The target was a DUF4440 domain-containing protein.

Target sequence: MTAAQLQEHLHSLEERLLHPDREKDRKELTSLLASDFKEFCTSGRIFNINQLSHALQTSSARPATMSHFYVTALGEGAALATYHITTANSTSHHSSIWVQRNNRWQMLFHQGTIAA

Starting nanobody, numbered sequentially along the chain: QVQLVESGGGMVQPGGSLRLSCAASGFTIGGWYDSWVRRAPGKGPEWVSTINHDGSSISYAESVEGRFTISRDNAKNTLYLQMNSLKPEDTALYYCAKGVESFGRLVFEYWGQGTQVTVSS

Predicted structure:
């Protein structure tokens, strides 16, 4: 997989997580998360895979768009994704660490920070 | 101990108005998004409106924009929803919720008990 192919692939996975209302079965989104997943939320809360999986089951969310998506390879089977999310209430800066385990890319870590 | 208590629901004819209140107690500052969410009979939760803690960002669901107004009185730690031009489809149990943003999405951590709004002839 080329660097450009990896960027497109991870970008598509991140878009699926941003828009769970577009999924036929939202429970399948949990397969994008590592079992040891951790998120530092913009509020300062810390989510594990169970808490994020629960959040992905929530219906309706306000509109959100992703921009400035970029992937940096961190070595074999690891990548850093960075991007912006814009909502009606704010813009935030995001980073995700993806790892390849069992031939499947999984999000290991996510952090969001509210932009000034 | 944190608590959210809604009030102001009731019965009203189509075209009428109601003002909902949500009194918050025990919450500390920082990162909270205050929201109204409603649940109509037989349906899942529907996001209605959100205001951040300093009031600088306000958003509405398309179905209520122009008719509903969210506001907050910081001195009273109270969230409001002014509902004008009410329609039968606005009939629902209305909850206030405090939440955080996770992965660009609102995640509601605390909920009130809800206040019933019924719009019928």
């Amino acid at each position: 997989m080329t660097a450009a192919q990896l960027q497109e692939h991870l970008h598509s996975l991140e878009e699926r997580l941003l828009h769970p209302d577009r999924e036929k079965d939202r429970k399948e989104l949990t397969s994008l998360l590592a079992s040891d997943f951790k998120e530092f939320c913009t509020s300062g809360r810390i989510f594990n895979i169970n808490q994020l999986s629960h959040a992905l089951q929530t219906s309706s969310a306000r509109p959100a768009t992703m921009s400035h998506f970029y992937v940096t390879a961190l070595g074999e089977g690891a990548a850093l994704a960075t991007y912006h999310i814009t909502t009606a209430n704010s813009t935030s800066h995001h980073s995700s660490i993806w790892v390849q385990r069992n031939n499947r890319w999984q999000m290991l870590f996510h952090q969001g920070t509210i932009a000034a | 101990q944190v608590q959210l208590v809604e009030s102001g629901g009731g019965m009203v004819q189509p075209g009428g108005s109601l003002r909902l209140s949500c009194a918050a107690s025990g919450f500390t500052i920082g990162g909270w998004y205050d929201s109204w969410v409603r649940r109509a009979p037989g349906k899942g939760p529907e996001w209605v409106s959100t205001i951040n803690h300093d009031g600088s960002s306000i958003s509405y669901a398309e179905s209520v924009e122009g008719r509903f107004t969210i506001s907050r009185d910081n001195a009273k730690n109270t969230l409001y929803l002014q509902m004008n031009s009410l329609k039968p489809e606005d009939t629902a149990l209305y909850y206030c919720a405090k939440g955080v943003e996770s992965f660009g999405r609102l995640v509601f951590e605390y909920w009130g008990q809800g206040t019933q709004v019924t719009v019928s002839s």

None of these binders was made or assayed, and every structure and effect on binding is a prediction.

## Design 1: N52L

N52L, in CDR2, was computed to be about neutral relative to the starting nanobody. Binder N52 had only grazed target N89, whereas leucine packed against target S43. Elsewhere, binder R105 gained a salt bridge to target D21 and moved away from the like charge of target R26, but the backbone of binder F103 lost its hydrogen bond to target E39. These changes may have offset one another. The starting sequence remained the template, the best design so far and the basis for the next.

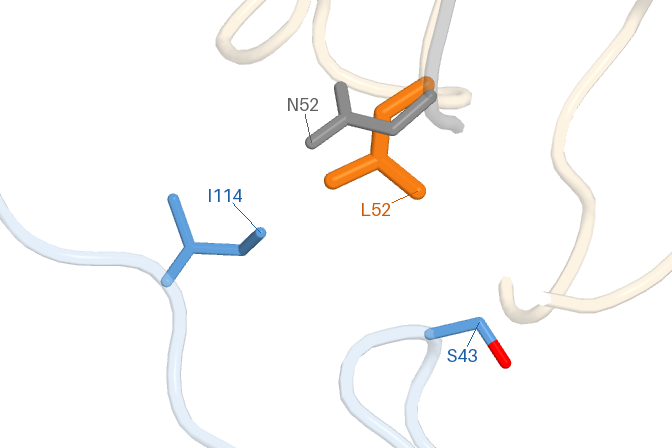
N52L near target S43 and I114, with the old binder laid onto the new pose, the old side chain gray, the new one orange and target residues blue. Throughout, dashed lines are the polar contacts of just the one model drawn; the text goes by what most predictions agree on, which may be fewer bonds.

## Design 2: S59H

S59H, also in CDR2, was disfavored by the calculation and was not kept. The template's serine hydrogen-bonded to target N89. The histidine variant could not be placed reliably on the target, so its contacts are unknown, although a bulky ring may fit poorly where a small hydroxyl served.

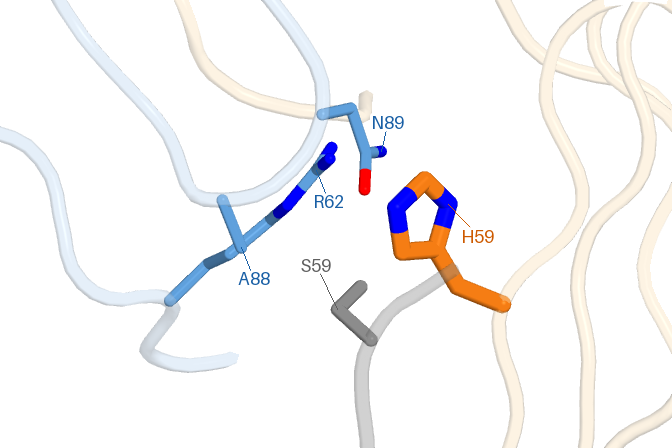
S59H beside target R62, A88 and N89.

## Design 3: Y33Q, S59N and F103S

Y33Q, S59N and F103S, one in each CDR, were together expected to reduce affinity. In the template, Y33 lightly touched target R62, N89 and I114, and S59 hydrogen-bonded to target N89. Binder F103 lay against target L17, M107 and H110. No dependable pose emerged for the variant. Losing the phenyl ring's nonpolar surface was a plausible cost, but it could not be separated from the other mutations, and all three were dropped.

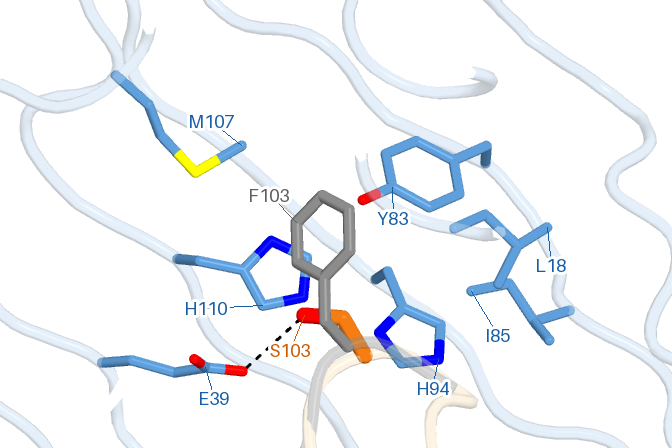
F103S among target L18, E39, Y83, M107 and H110.

## Design 4: S57Y, F103H and E109Q

Combining S57Y in CDR2 with F103H and E109Q in CDR3 was expected to leave affinity about the same. Binder Y57 traded the serine's hydrogen bond to the target N89 backbone for packing on target S90 and I114. Binder H103 kept the contacts with target E39, M107 and H110 but not L17, and neutral Q109 gave up the salt bridge to target R45. Binder E101 also left target R62 for T42. The new contacts may have compensated for the lost charge pairs. The template did not change.

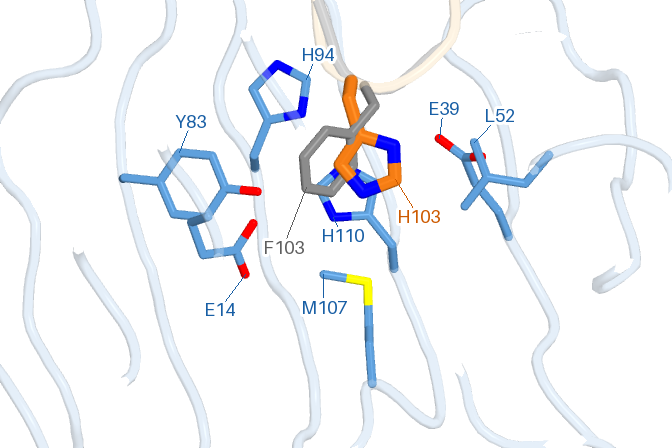
F103H with target E14, E39, M107 and H110.

## Design 5: L106Y

L106Y, in CDR3, was expected to give a weaker binder and was set aside. The leucine had rested against target R62, while the tyrosine variant had no trustworthy pose. A larger, more rigid side chain may be hard to accommodate there, though no modelled contact confirmed this.

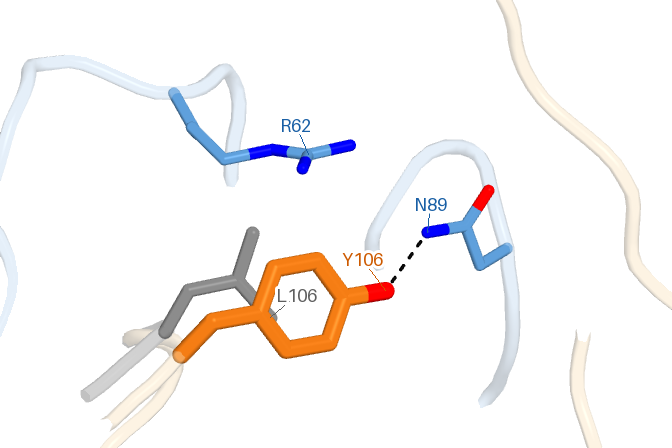
L106Y near target R62 and N89.

## Design 6: F103L

F103L was strongly favored by the calculation. Leucine preserved the packing on target L17, M107 and H110 and the backbone hydrogen bond to target E39, and it added contact with target L52. A branched aliphatic group probably fitted this partly nonpolar pocket better than a flat ring. Further away, binder Y33 gained packing on target T42, and binder S59 and E65 formed hydrogen bonds to target R62 and N89, respectively. This design became the template.

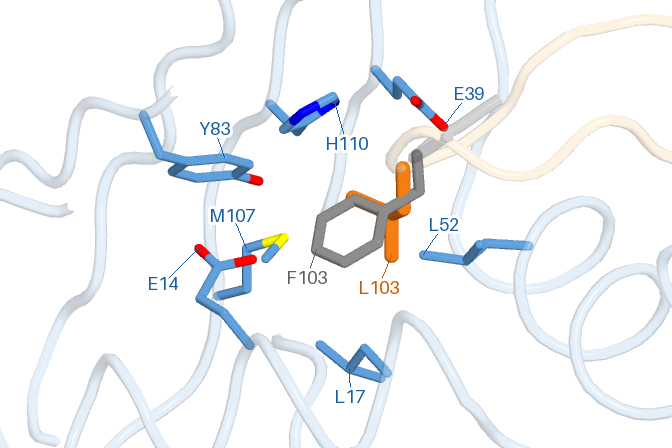
F103L among target L17, E39, L52, M107 and H110.

## Design 7: L103N

L103N was computed to be highly unfavorable. Asparagine touched and hydrogen-bonded to target H110 but lost the leucine's contacts with target L17, E39, L52 and M107. The pose moved, and binder Y33 came away from target T42 and S43. Because the two side chains are similar in size, the result suggests that a short polar amide was a poor substitute for nonpolar surface here. The template kept leucine.

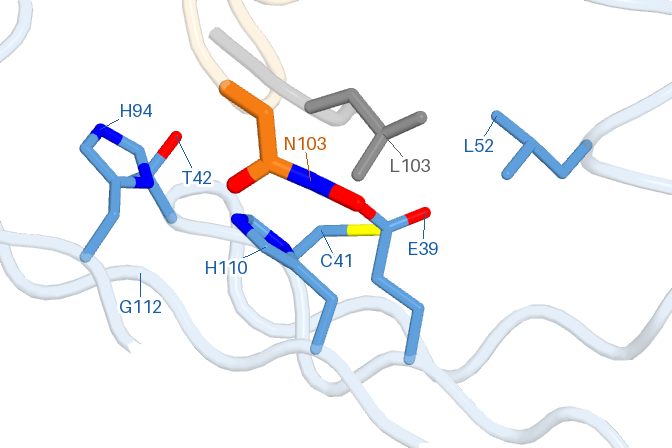
L103N with target E39, L52, H94 and H110.

## Design 8: S57G, E101D and L103K

S57G, E101D and L103K were jointly expected to enhance affinity. The nanobody settled into a different pose, in which K103 formed a salt bridge with target E14, hydrogen-bonded to its backbone and packed on target Y83, I85 and H110. Lysine can offer a pocket both a hydrocarbon stem and a charged tip, which may explain why the leucine's contacts with target L17, L52 and M107 could be spared.

Binder D101 retained the salt bridge to target R62, without the glutamate's hydrogen bond to T42. Binder G57 exchanged packing on target I114 for a backbone hydrogen bond to target N89, which binder Y33 and T50 now also engaged. This design alone could not apportion the credit, and all three mutations entered the template.

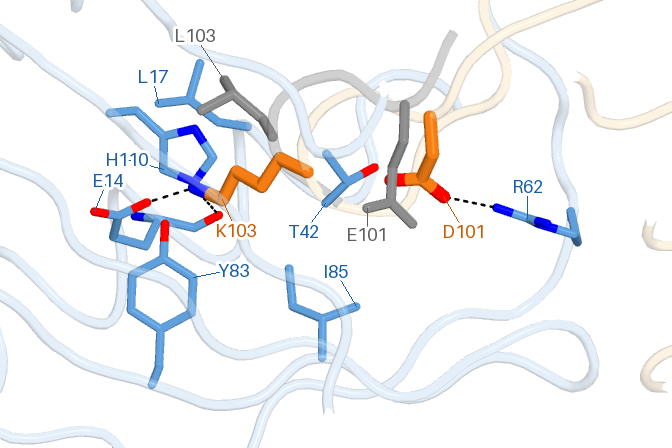
L103K and E101D with target E14, R62, Y83, I85 and H110.

## Design 9: N52S, V100D and R105G

N52S, V100D and R105G were expected to hurt binding severely, and none was retained. In the template, N52 hydrogen-bonded to both the backbone and side chain of target N89, and V100 packed on target S43 and R45. Binder R105 bonded to the target L17 backbone while lying along target P20, L56 and S59. The variant yielded no reliable pose. Disturbing three contact sites at once probably removed too much support, even though aspartate might in principle have paired with target R45.

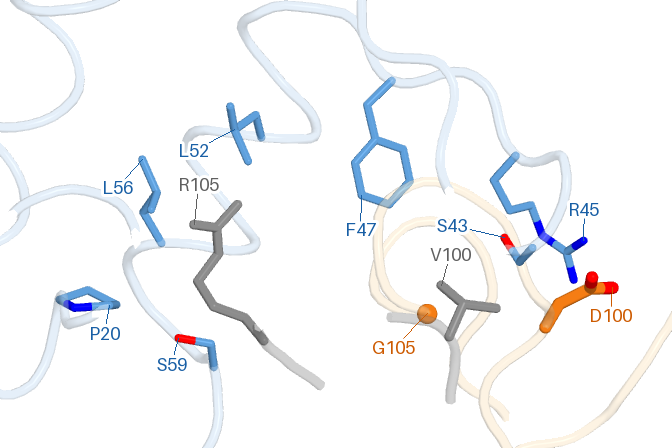
R105G and V100D, with the variant laid onto the earlier design's pose, near target P20, S43, R45 and L56.

## Design 10: G57Y, V100Y and D101G

The calculation strongly disfavored G57Y, V100Y and D101G as a set. Both tyrosines found packing partners, Y57 on target I114 and Y100 on target R45, F47 and A55. However, binder position 57 lost its hydrogen bond to target N89, and G101 replaced the salt bridge to target R62 with a backbone bond to T42. As the pose changed, binder Y33 moved from target N89 to T42, and framework W47 left target S60 and R62. The added aromatic surface apparently did not repay these losses, and the template stood.

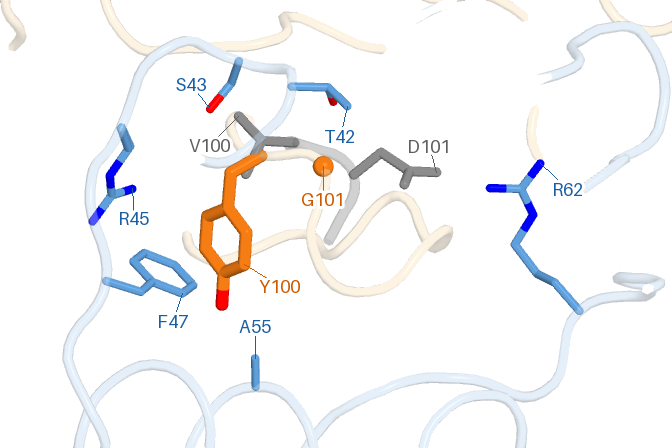
V100Y and D101G with target T42, R45, F47, A55 and R62.

## Design 11: D101W

D101W was expected to give a much weaker binder, so aspartate stayed. The mutation removed the carboxylate that paired with target R62, and the resulting complex could not be modelled with confidence. Lost charge, the bulk of the indole ring or both could have been responsible.

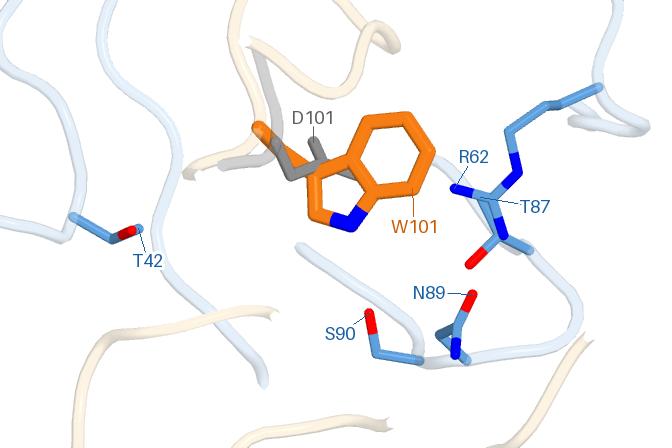
D101W near target T42, R62 and N89.

## Design 12: Y33L

Y33L, in CDR1, was computed to be unfavorable. The tyrosine had packed against target N89, whereas leucine only brushed target R62. Binder T50 also lost its backbone hydrogen bond to N89, although binder L106 gained one to target S60. The aromatic ring seemed to help seat the nanobody around N89, and it remained in the template.

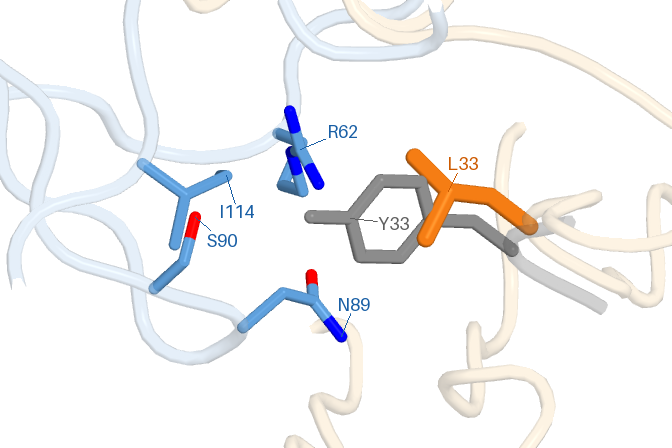
Y33L beside target R62, N89, S90 and I114.

## Design 13: V100Y, K103Q and E109Y

The CDR3 mutations V100Y, K103Q and E109Y were expected to reduce affinity sharply. Binder Y100 kept the valine's packing partners and added a hydrogen bond to target R45. Binder Q103 hydrogen-bonded to target E14 and Y83 but could not form the lysine's salt bridge, and Y109 packed on target F47 in place of the glutamate's pairing with R45. The loss of these charge pairs was a likely cause, although no mutation was isolated. None was carried forward.

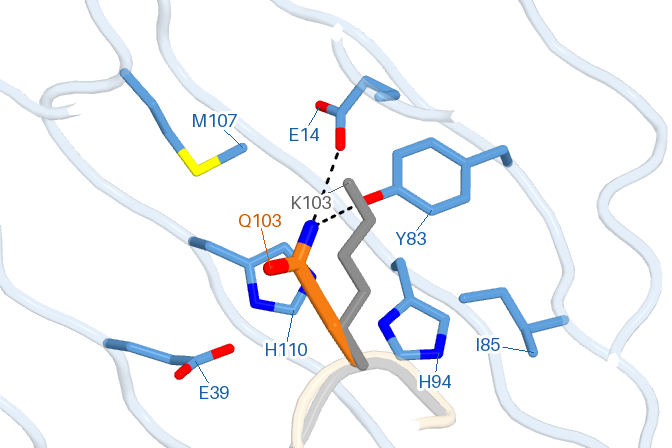
K103Q among target E14, Y83, I85 and H110.

## Design 14: K103L

K103L, which restored leucine while keeping G57 and D101, was expected to hurt. Leucine recovered its earlier contacts with target L17, E39, L52 and M107 but gave up those with E14, Y83 and I85. The neighboring loop adjusted too, as binder G104 lost its backbone hydrogen bond to target R62 and binder R105 changed backbone partners. This single mutation showed that lysine was preferred in this background, plausibly because it reached target E14. The template kept K103.

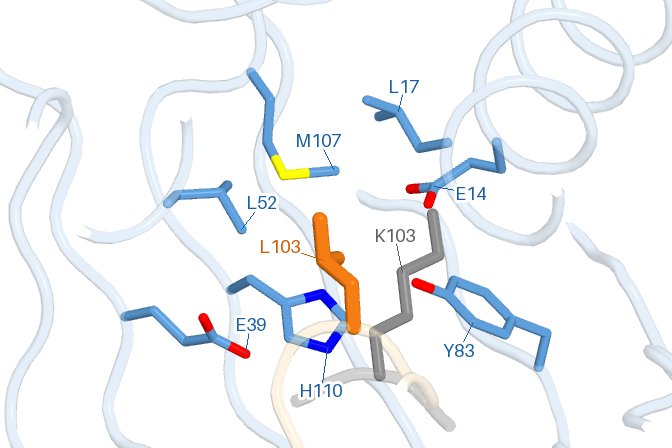
K103L with target E14, L17, L52, M107 and H110.

## Design 15: I58L, S59M and V100L

I58L, S59M and V100L were together computed to be very unfavorable and were discarded. Binder position 58 stayed at the fringe of the interface, and L100 touched target S43 and R45 as valine had. Binder M59 packed on target R62 and A88 but lacked the serine's hydrogen bond to target N89, and binder T50 and N52 also lost contacts with N89. Disruption of that polar network was the likeliest explanation, though it could not be assigned to S59M alone.

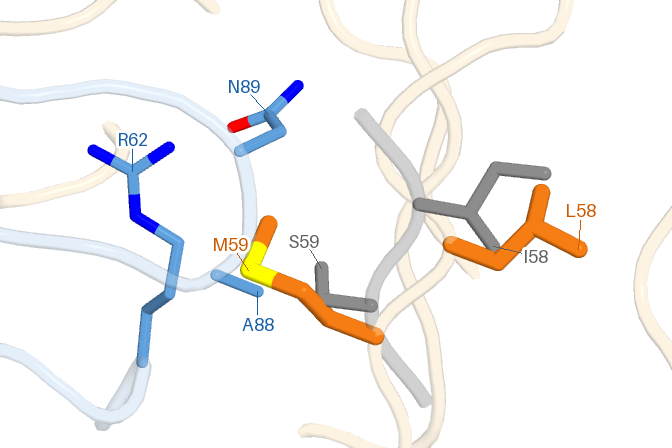
S59M and I58L near target R62, A88 and N89.

## Design 16: N52H

N52H was heavily disfavored by the calculation. Histidine lay against target I114 instead of hydrogen-bonding to the backbone and side chain of target N89, and binder Y33 and T50 lost hold of N89 as well. The contrast with the neutral N52L suggests that asparagine became important only once the pose brought its amide into bonding range of N89. The template retained N52.

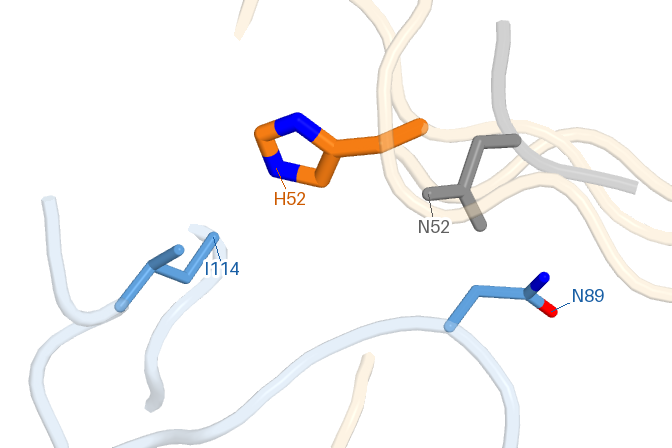
N52H with target N89 and I114.

## Design 17: V107I

V107I, in CDR3, was expected to enhance affinity and was adopted. Isoleucine packed on the same target residues as valine, F47 and A55, so its partners alone did not explain the gain. Its extra carbon may have filled that nonpolar patch more fully or adjusted the loop. Binder K103 gained packing on target L17 and L18, while binder R105 gained target L18 and lost target S59.

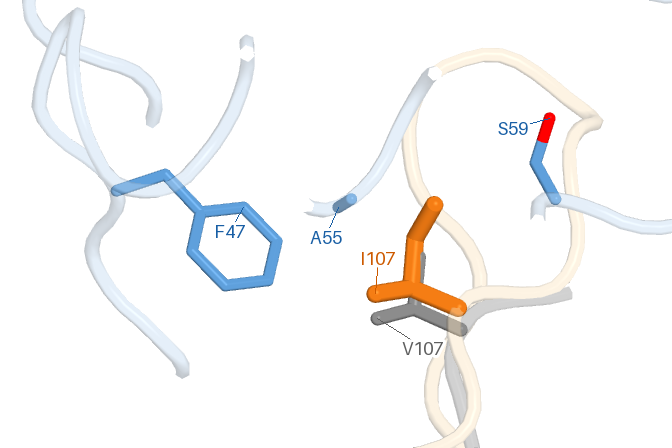
V107I beside target F47, A55 and S59.

## What the predictions favored

Design 17 was the best overall and was expected to be a much stronger binder than the starting nanobody. It carried S57G, E101D, F103K and V107I.

Its sequence: QVQLVESGGGMVQPGGSLRLSCAASGFTIGGWYDSWVRRAPGKGPEWVSTINHDGSGISYAESVEGRFTISRDNAKNTLYLQMNSLKPEDTALYYCAKGVDSKGRLIFEYWGQGTQVTVSS

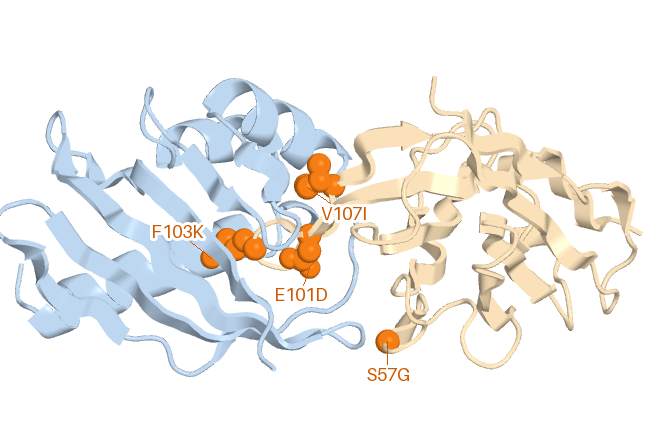
The whole final complex, with the target pale blue, the binder pale orange and the side chains that differ from the start shown as orange spheres.

In this confidently modelled interface, CDR3 supplied most of the contacts. The predictions favored complementary charges, with binder K103 facing target E14, D101 facing target R62 and E109 facing target R45. The evidence was firmest at position 103, where leucine outperformed phenylalanine and asparagine, and lysine outperformed leucine alongside G57 and D101. It was weakest for E109, which was never mutated alone and was replaced in one neutral design.

Around those charges, the preferred designs used aliphatic side chains: V100 and I107 against target F47, and L106 against target R62. Binder S102 hydrogen-bonded to target E39, and binder R105 lay across target L17, L18, P20 and L56.

The second anchor was target N89, held by the binder's aromatic Y33, the small polar N52 and S59, and the backbones of T50 and G57, with framework W47 nearby on target S60, R62 and P63. The predictions favored keeping this network intact and avoiding larger side chains at binder positions 52 and 59, bulky aromatics at 101 and 106, a short polar residue at 103, and combinations that gave up the salt bridges of the final pose for extra packing.